The target is an archaeal sulfur carrier subunit of molybdopterin synthase. The site in question combines a helix face, neighbouring strands and loops, and the C-terminal tail of the chain.

Target sequence: MRVEKSFRGISKRLATHYLGNLGGERIEGDPEGEGPVTVEGSDWTATLTAEKVDVAASIRLTEVTVVFEGEEETLPELVDDFSQKAMRAGG

The binder is an antibody Fv, numbered sequentially along each chain, and it starts as: VH: QITLKESGPTLVKPTQTLTLTCTFSGFSLDTIGSGISWIRQPPGKALEWLASIYYNGEKSYNPSLKSRLTVTKDTSKNQVVLTMTNMDPVDTATYYCARGIFHLLAYWGQGTLVTVSS VL: DIQMTQSPSSLSTSVGDRVTITCRASQDNHAPAAWYQQKPGKAPKLLIYDNDKLLSGVASRFSGSGSGTDFTFTISSLQPEDVATYFCQQDVDRVWTFGQGTKLEIK

Binder residues are marked heavy or light, and unmarked ones belong to the target. The structures are computed, and every statement about binding is a prediction from a modeled interface score, not a measurement.

In the starting model, heavy F102, H103 and L104 of CDR-H3 gather around target L61, as does light Y49 from the framework. CDR-L1 meets the helix at R13, L14 and H17, while CDR-H2 and CDR-L3 flank the tail, M87 to G91. This design is the first baseline, and any candidate that outranks the baseline replaces it.

The first candidate, heavy F102Y, ranks about the same. The phenylalanine lies against R8, V55, L61 and G91, and tyrosine keeps those contacts while adding a hydrogen bond to R8. There is evidently room for the hydroxyl, but it brings no clear benefit, so the baseline stays.

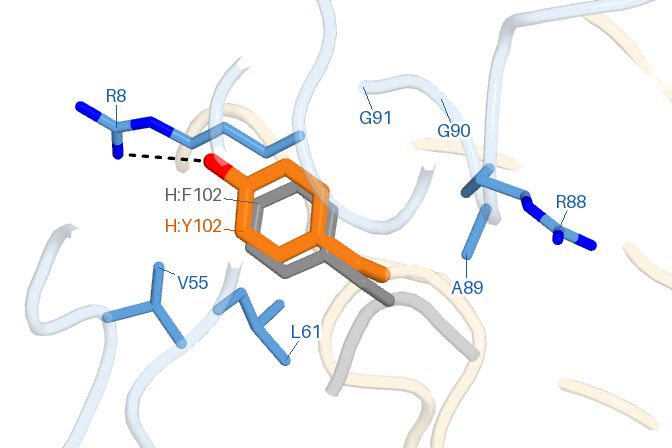
Heavy F102Y among R8, V55, L61 and the tail, with the old side chain gray, the new one orange and target residues blue. Dashes in these pictures mark polar contacts in a single prediction; the text counts only contacts that most of the models share.

With heavy H103D + light H30K + light Y49K, predicted affinity is far lower. The mutations put charges in place of rings that touch G9 and L61 (heavy H103), the helix (light H30), and R60 and L61 (light Y49). The model cannot place this variant reliably, so the new contacts are unknown and no single mutation can be blamed.

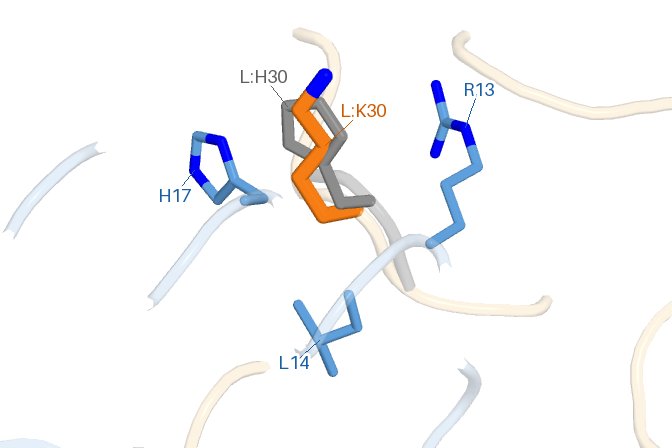
Light H30K beside R13, L14 and H17, with the variant laid onto the earlier design's pose.

Light K53Q is expected to enhance affinity. This CDR-L2 lysine sits close to target K52, putting like charges together. Glutamine is polar but neutral and only grazes K52, so the gain probably comes from relieving repulsion. The mutation joins the baseline.

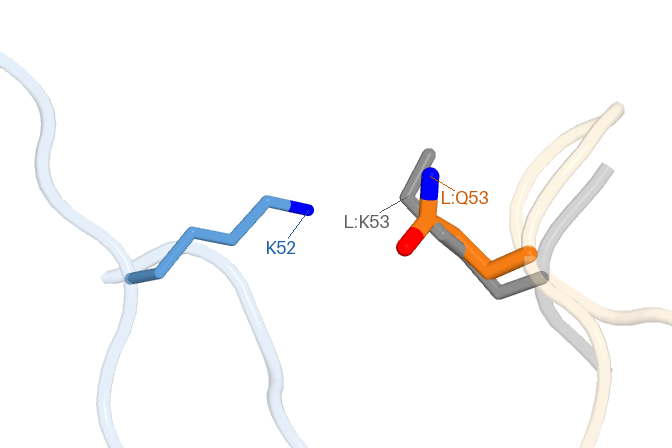
Light K53Q next to target K52.

Tried again on this background, heavy F102Y leaves computed binding essentially unchanged. The ring still meets R8, V55, L61 and G91, but it loses G90 and forms no hydrogen bond to R8. Heavy H103 also drops the bond it makes to the G9 backbone in this baseline. The candidate is set aside.

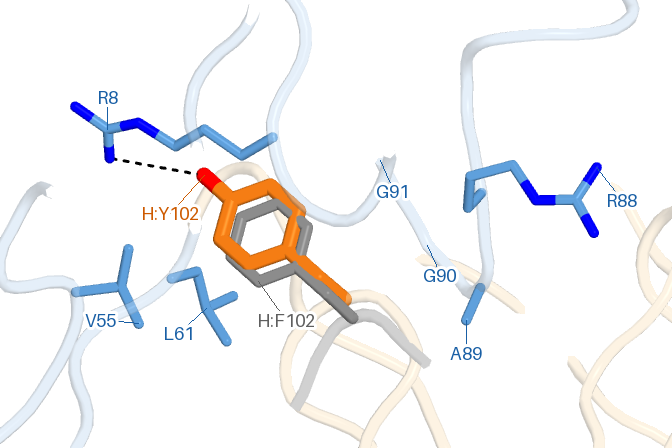
Heavy F102Y with R8, V55, L61 and tail residues R88 to G91.

Heavy E58F, in CDR-H2, makes no real difference to the ranking. Neither glutamate nor phenylalanine holds a lasting contact with the target, so the ring apparently finds nothing to bury itself against. Light R94 picks up a hydrogen bond to the Q84 backbone, but the baseline stands.

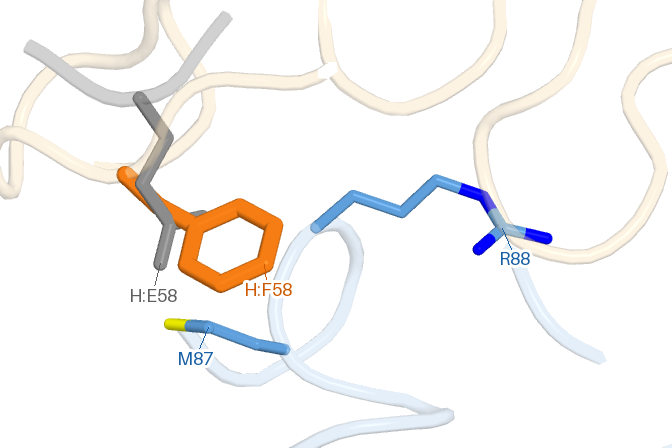
Heavy E58F, shown with target M87 and R88.

Computed binding goes down sharply with light H30E. The histidine rests on R13, L14 and H17, whereas glutamate reaches only H17. The salt bridge from light D28 to R13 disappears too, as does the bond from heavy H103 to G9. An acid might look attractive near an arginine, but this helix face seems to prefer a flat ring that can lie across it.

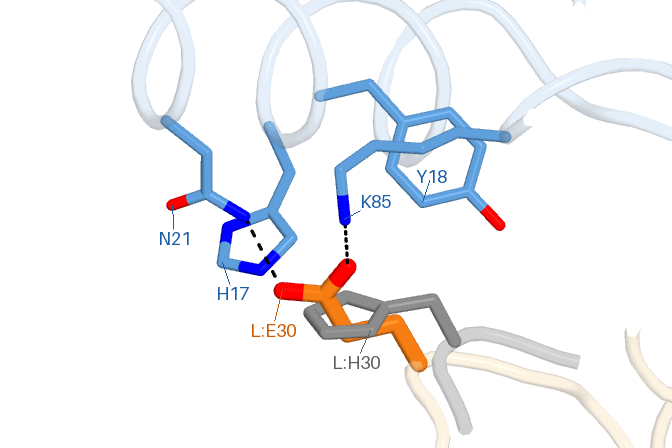
Light H30E with H17, Y18, N21 and K85, the old binder laid onto the new pose.

Heavy A106G ranks worse. The alanine methyl in CDR-H3 just brushes I59, and glycine gives up that touch, while heavy H103 loses its bond to G9. With so little direct contact at stake, the cost may come from a more flexible loop.

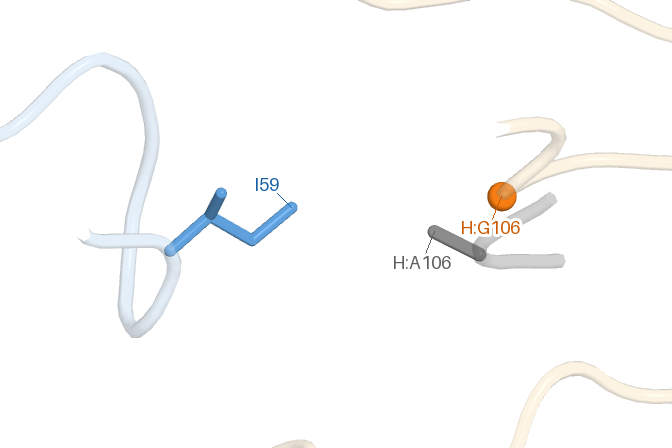
Heavy A106G near target I59.

Heavy Y55H + heavy L104F + light R94L is inferior by the score. Heavy L104 covers both I59 and L61, but phenylalanine keeps only L61, and neighbouring heavy H103 comes off that residue. Light L94 still leans on R88 without the arginine's bond to its backbone, and heavy H55 loses a marginal touch on the tail. New contacts elsewhere, including a salt bridge from heavy E58 to R88, do not compensate. Disturbed packing around I59 and L61 is a plausible cause, though it is not isolated here.

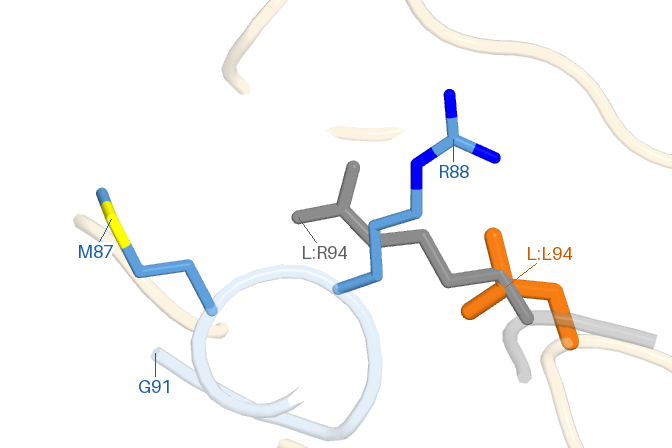
Light R94L with M87, R88 and G91.

Predicted affinity holds steady with light R94Q. The CDR-L3 arginine lies along R88 and bonds to its backbone, while glutamine only skims M87 and A89. Meanwhile heavy L105 reaches G91 and light H30 bonds to R13. The arginine's contacts therefore look replaceable, but the mutation is not adopted.

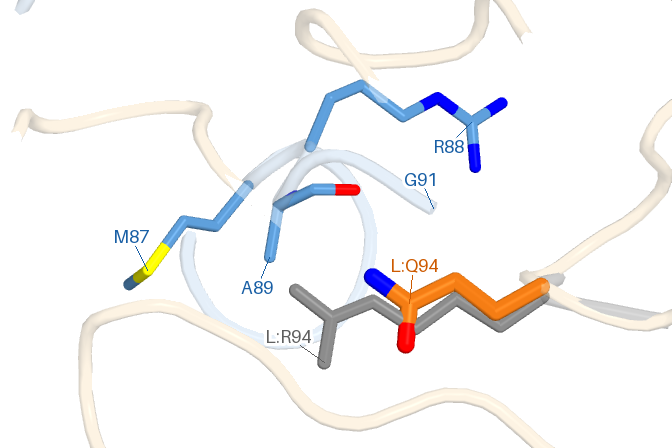
Light R94Q beside M87, R88, A89 and G91.

Heavy H103F is expected to reduce affinity greatly. Histidine fits against G9 and L61 and hydrogen-bonds to the G9 backbone. Phenylalanine does none of this and lies on R88 instead, and a new salt bridge from light D50 to K52 does not rescue it. The position appears to need a compact ring with polar nitrogens, suited to the exposed backbone of a glycine.

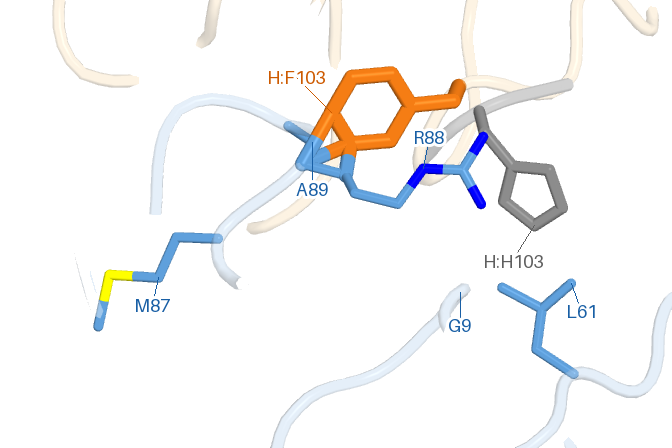
Heavy H103F with G9, L61 and tail residues M87 to A89.

Heavy Y55H + light Y49R + light L55Y ranks far worse. Arginine at light 49 preserves the hydrogen bond to the R60 backbone but loses the tyrosine's packing on L61. Light Y55 touches I59 as the leucine does, and heavy H55 meets G90. Around them, heavy L104 leaves I59, light S56 leaves S58, and heavy H103 loses its bond to G9. A charge beside this hydrophobic patch and extra bulk nearby could both contribute.

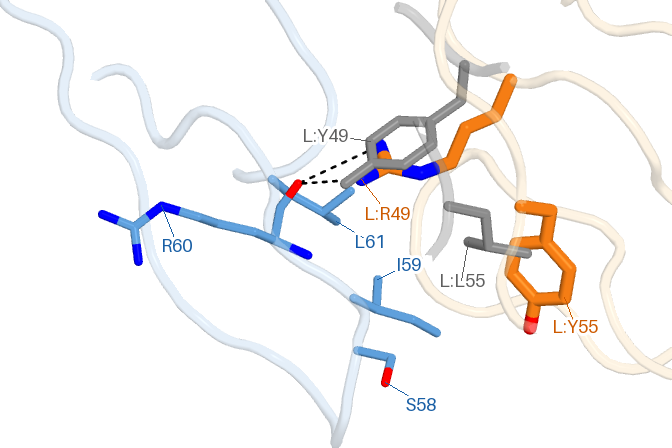
Light Y49R + light L55Y along S58, I59, R60 and L61.

For light Y49R + light L55W + light R94Y, computed binding falls steeply. The original residues contact R60 and L61, I59, and R88, respectively, but the variant settles into no trustworthy arrangement, so contacts cannot explain the result. The candidates that replace light Y49 have all fared badly, though always with other mutations present.

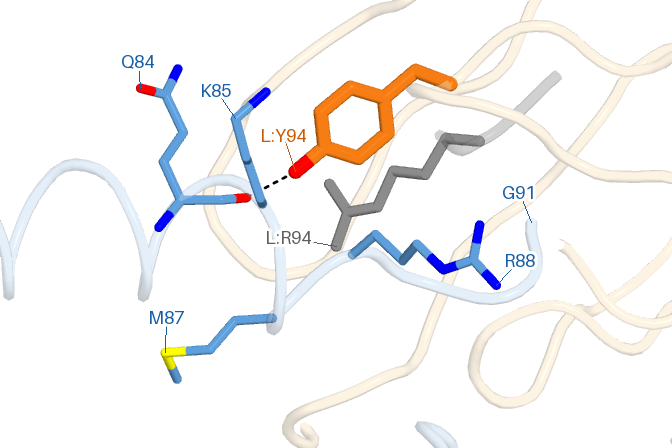
Light R94Y, shown with Q84, K85, M87, R88 and G91.

Heavy E58D + heavy F102Y + light A31N is superior by the score. In CDR-L1, light A31 has no stable contact, whereas asparagine reaches L14 on the helix. Next door, light H30 gains a hydrogen bond to R13, and light W96 now rests on A89. Heavy D58 only brushes M87, and heavy Y102 keeps R8, V55 and L61 while letting go of G90 and G91. Since heavy F102Y alone is neutral, the added helix contact is an appealing explanation, but light A31N is never tested by itself. All three mutations enter the baseline.

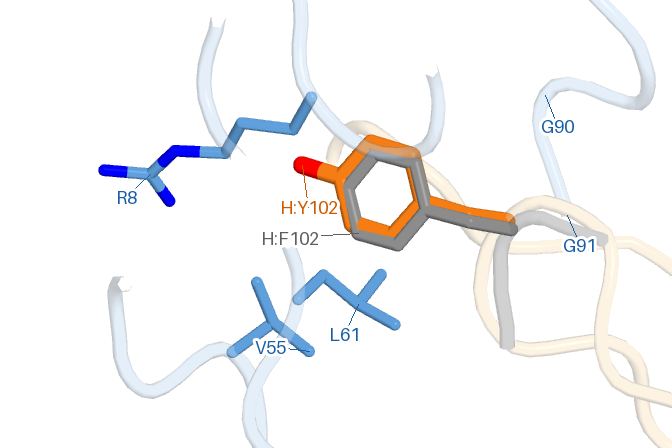
Heavy F102Y with R8, V55, L61, G90 and G91.

Predicted affinity is lower with light P32M. The proline makes only glancing contact with R88, and methionine extends to I10. In exchange, light N31 comes off L14, light D93 loses a salt bridge to K85, and light R94 loses its bond to the R88 backbone. Proline may matter mainly for holding CDR-L1 in a shape that positions its neighbours.

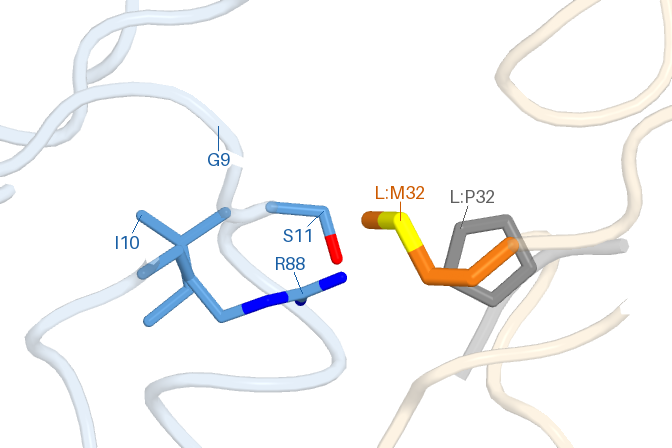
Light P32M with G9, I10, S11 and R88.

Heavy G100I ranks level with the baseline and is not kept. This CDR-H3 glycine has no persistent contact, and isoleucine scarcely reaches A89. Light D93 gains a hydrogen bond to Y18, while light R94 and light W96 lose their packing on R88 and A89, so the changes may simply cancel.

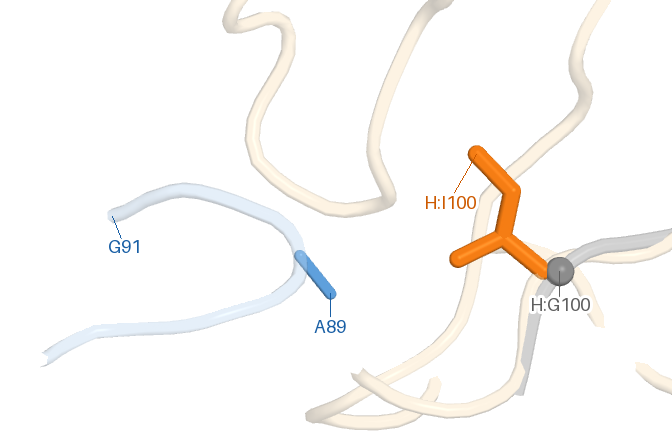
Heavy G100I near A89 and G91.

Heavy Y54N + heavy Y102W + light D50W is far inferior by the score. Locally the contacts look generous. Heavy W102 keeps R8, V55 and L61 and adds G91 and a backbone bond to G90, and light W50 spreads over G9, I10 and S11, where aspartate hardly meets L61. However, heavy N54 touches G90 in place of A89, and the light chain loses its N31 packing on L14, its D93 salt bridge and its R94 backbone bond. The large rings may win their contacts by displacing others, though the three effects cannot be separated.

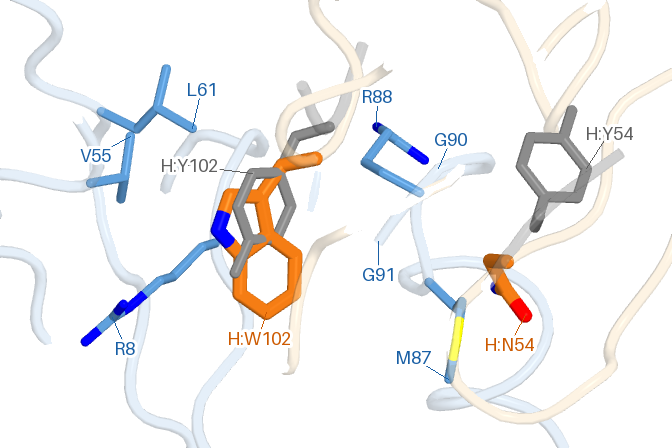
Heavy Y102W + heavy Y54N with R8, V55, L61 and the tail.

Computed binding goes up with light W96F, which is carried forward. The CDR-L3 tryptophan touches A89, and the smaller phenylalanine touches both A89 and G90. The tail also forms new hydrogen bonds with the heavy chain, from the G90 backbone to that of heavy G35, and from the A89 backbone to heavy S52 and heavy Y54. A smaller ring probably lets the tail sit more snugly between the chains. That apparently outweighs losing heavy L104's contact with I59, light D93's salt bridge to K85 and light R94's bond to R88.

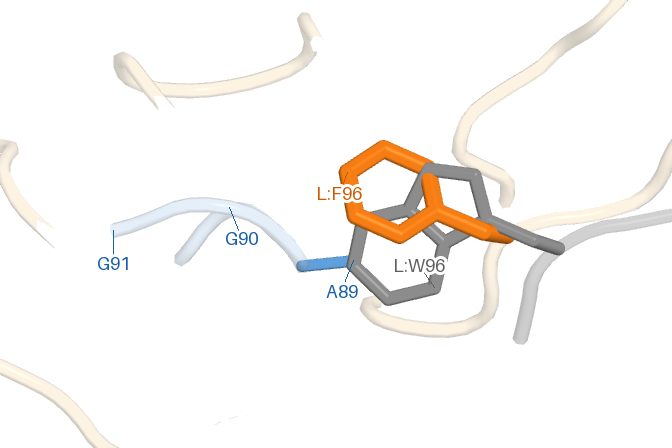
Light W96F beside A89, G90 and G91.

Heavy G35N is expected to reduce affinity. This CDR-H1 glycine bonds backbone to backbone with G90. Asparagine bonds to the A89 backbone instead, while heavy S52 and heavy Y54 lose their bonds to it and heavy Y54 comes off G90. The added side chain seems to take up room the tail needs, trading a network for a lone bond.

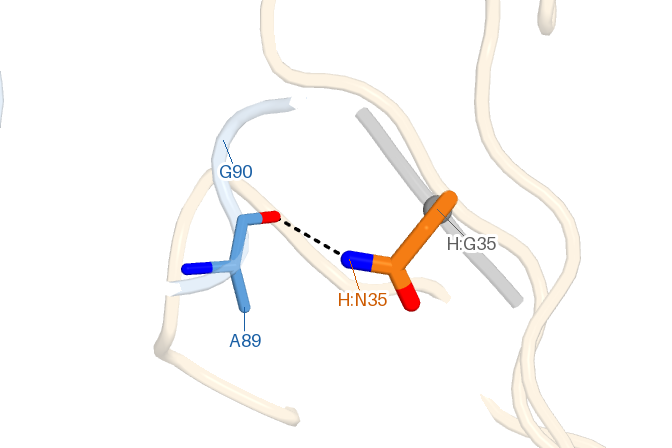
Heavy G35N next to A89 and G90.

The best design overall is the baseline carrying heavy E58D + heavy F102Y + light A31N + light K53Q + light W96F. It ranks far better than the start, and its interface is modeled with confidence.

Its sequence is: VH: QITLKESGPTLVKPTQTLTLTCTFSGFSLDTIGSGISWIRQPPGKALEWLASIYYNGDKSYNPSLKSRLTVTKDTSKNQVVLTMTNMDPVDTATYYCARGIYHLLAYWGQGTLVTVSS VL: DIQMTQSPSSLSTSVGDRVTITCRASQDNHNPAAWYQQKPGKAPKLLIYDNDQLLSGVASRFSGSGSGTDFTFTISSLQPEDVATYFCQQDVDRVFTFGQGTKLEIK

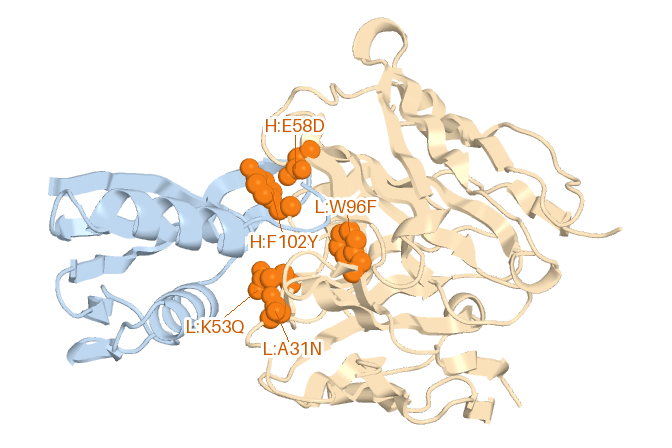
The whole final complex, with the target pale blue, the binder pale orange and side chains that differ from the start as orange spheres.

The predictions favor a binder that gives the target's tail room and bonds to its backbone, since A89, G90 and G91 offer almost no side chain to grip. That means glycine at heavy 35, hydroxyl-bearing residues at heavy 52 and 54, and phenylalanine in preference to tryptophan at light 96. The acid at light 91 pairs with R88.

Around V55, I59 and L61, they favor rings of moderate size. Heavy 102 accepts phenylalanine or tyrosine, and heavy 103 does best with histidine. Tyrosine at light 49 combines hydrophobic packing with a bond to the R60 backbone. On the helix, the preferred arrangement is histidine at light 30, an acid at light 28 facing R13, and proline at light 32, with asparagine at light 31 a possible help. Light 53, near K52, ranks better as neutral glutamine than as lysine.

The changes to avoid are an acid at light 30, a purely hydrophobic ring at heavy 103, glycine at heavy 106 and added bulk at heavy 35. Charges or larger rings around I59 and L61 also look unfavorable, though that evidence comes only from combined mutations. Heavy 58, heavy 100 and light 94 tolerate the single substitutions tried without gaining from them. In these models, a new contact has to be weighed against the ones it displaces.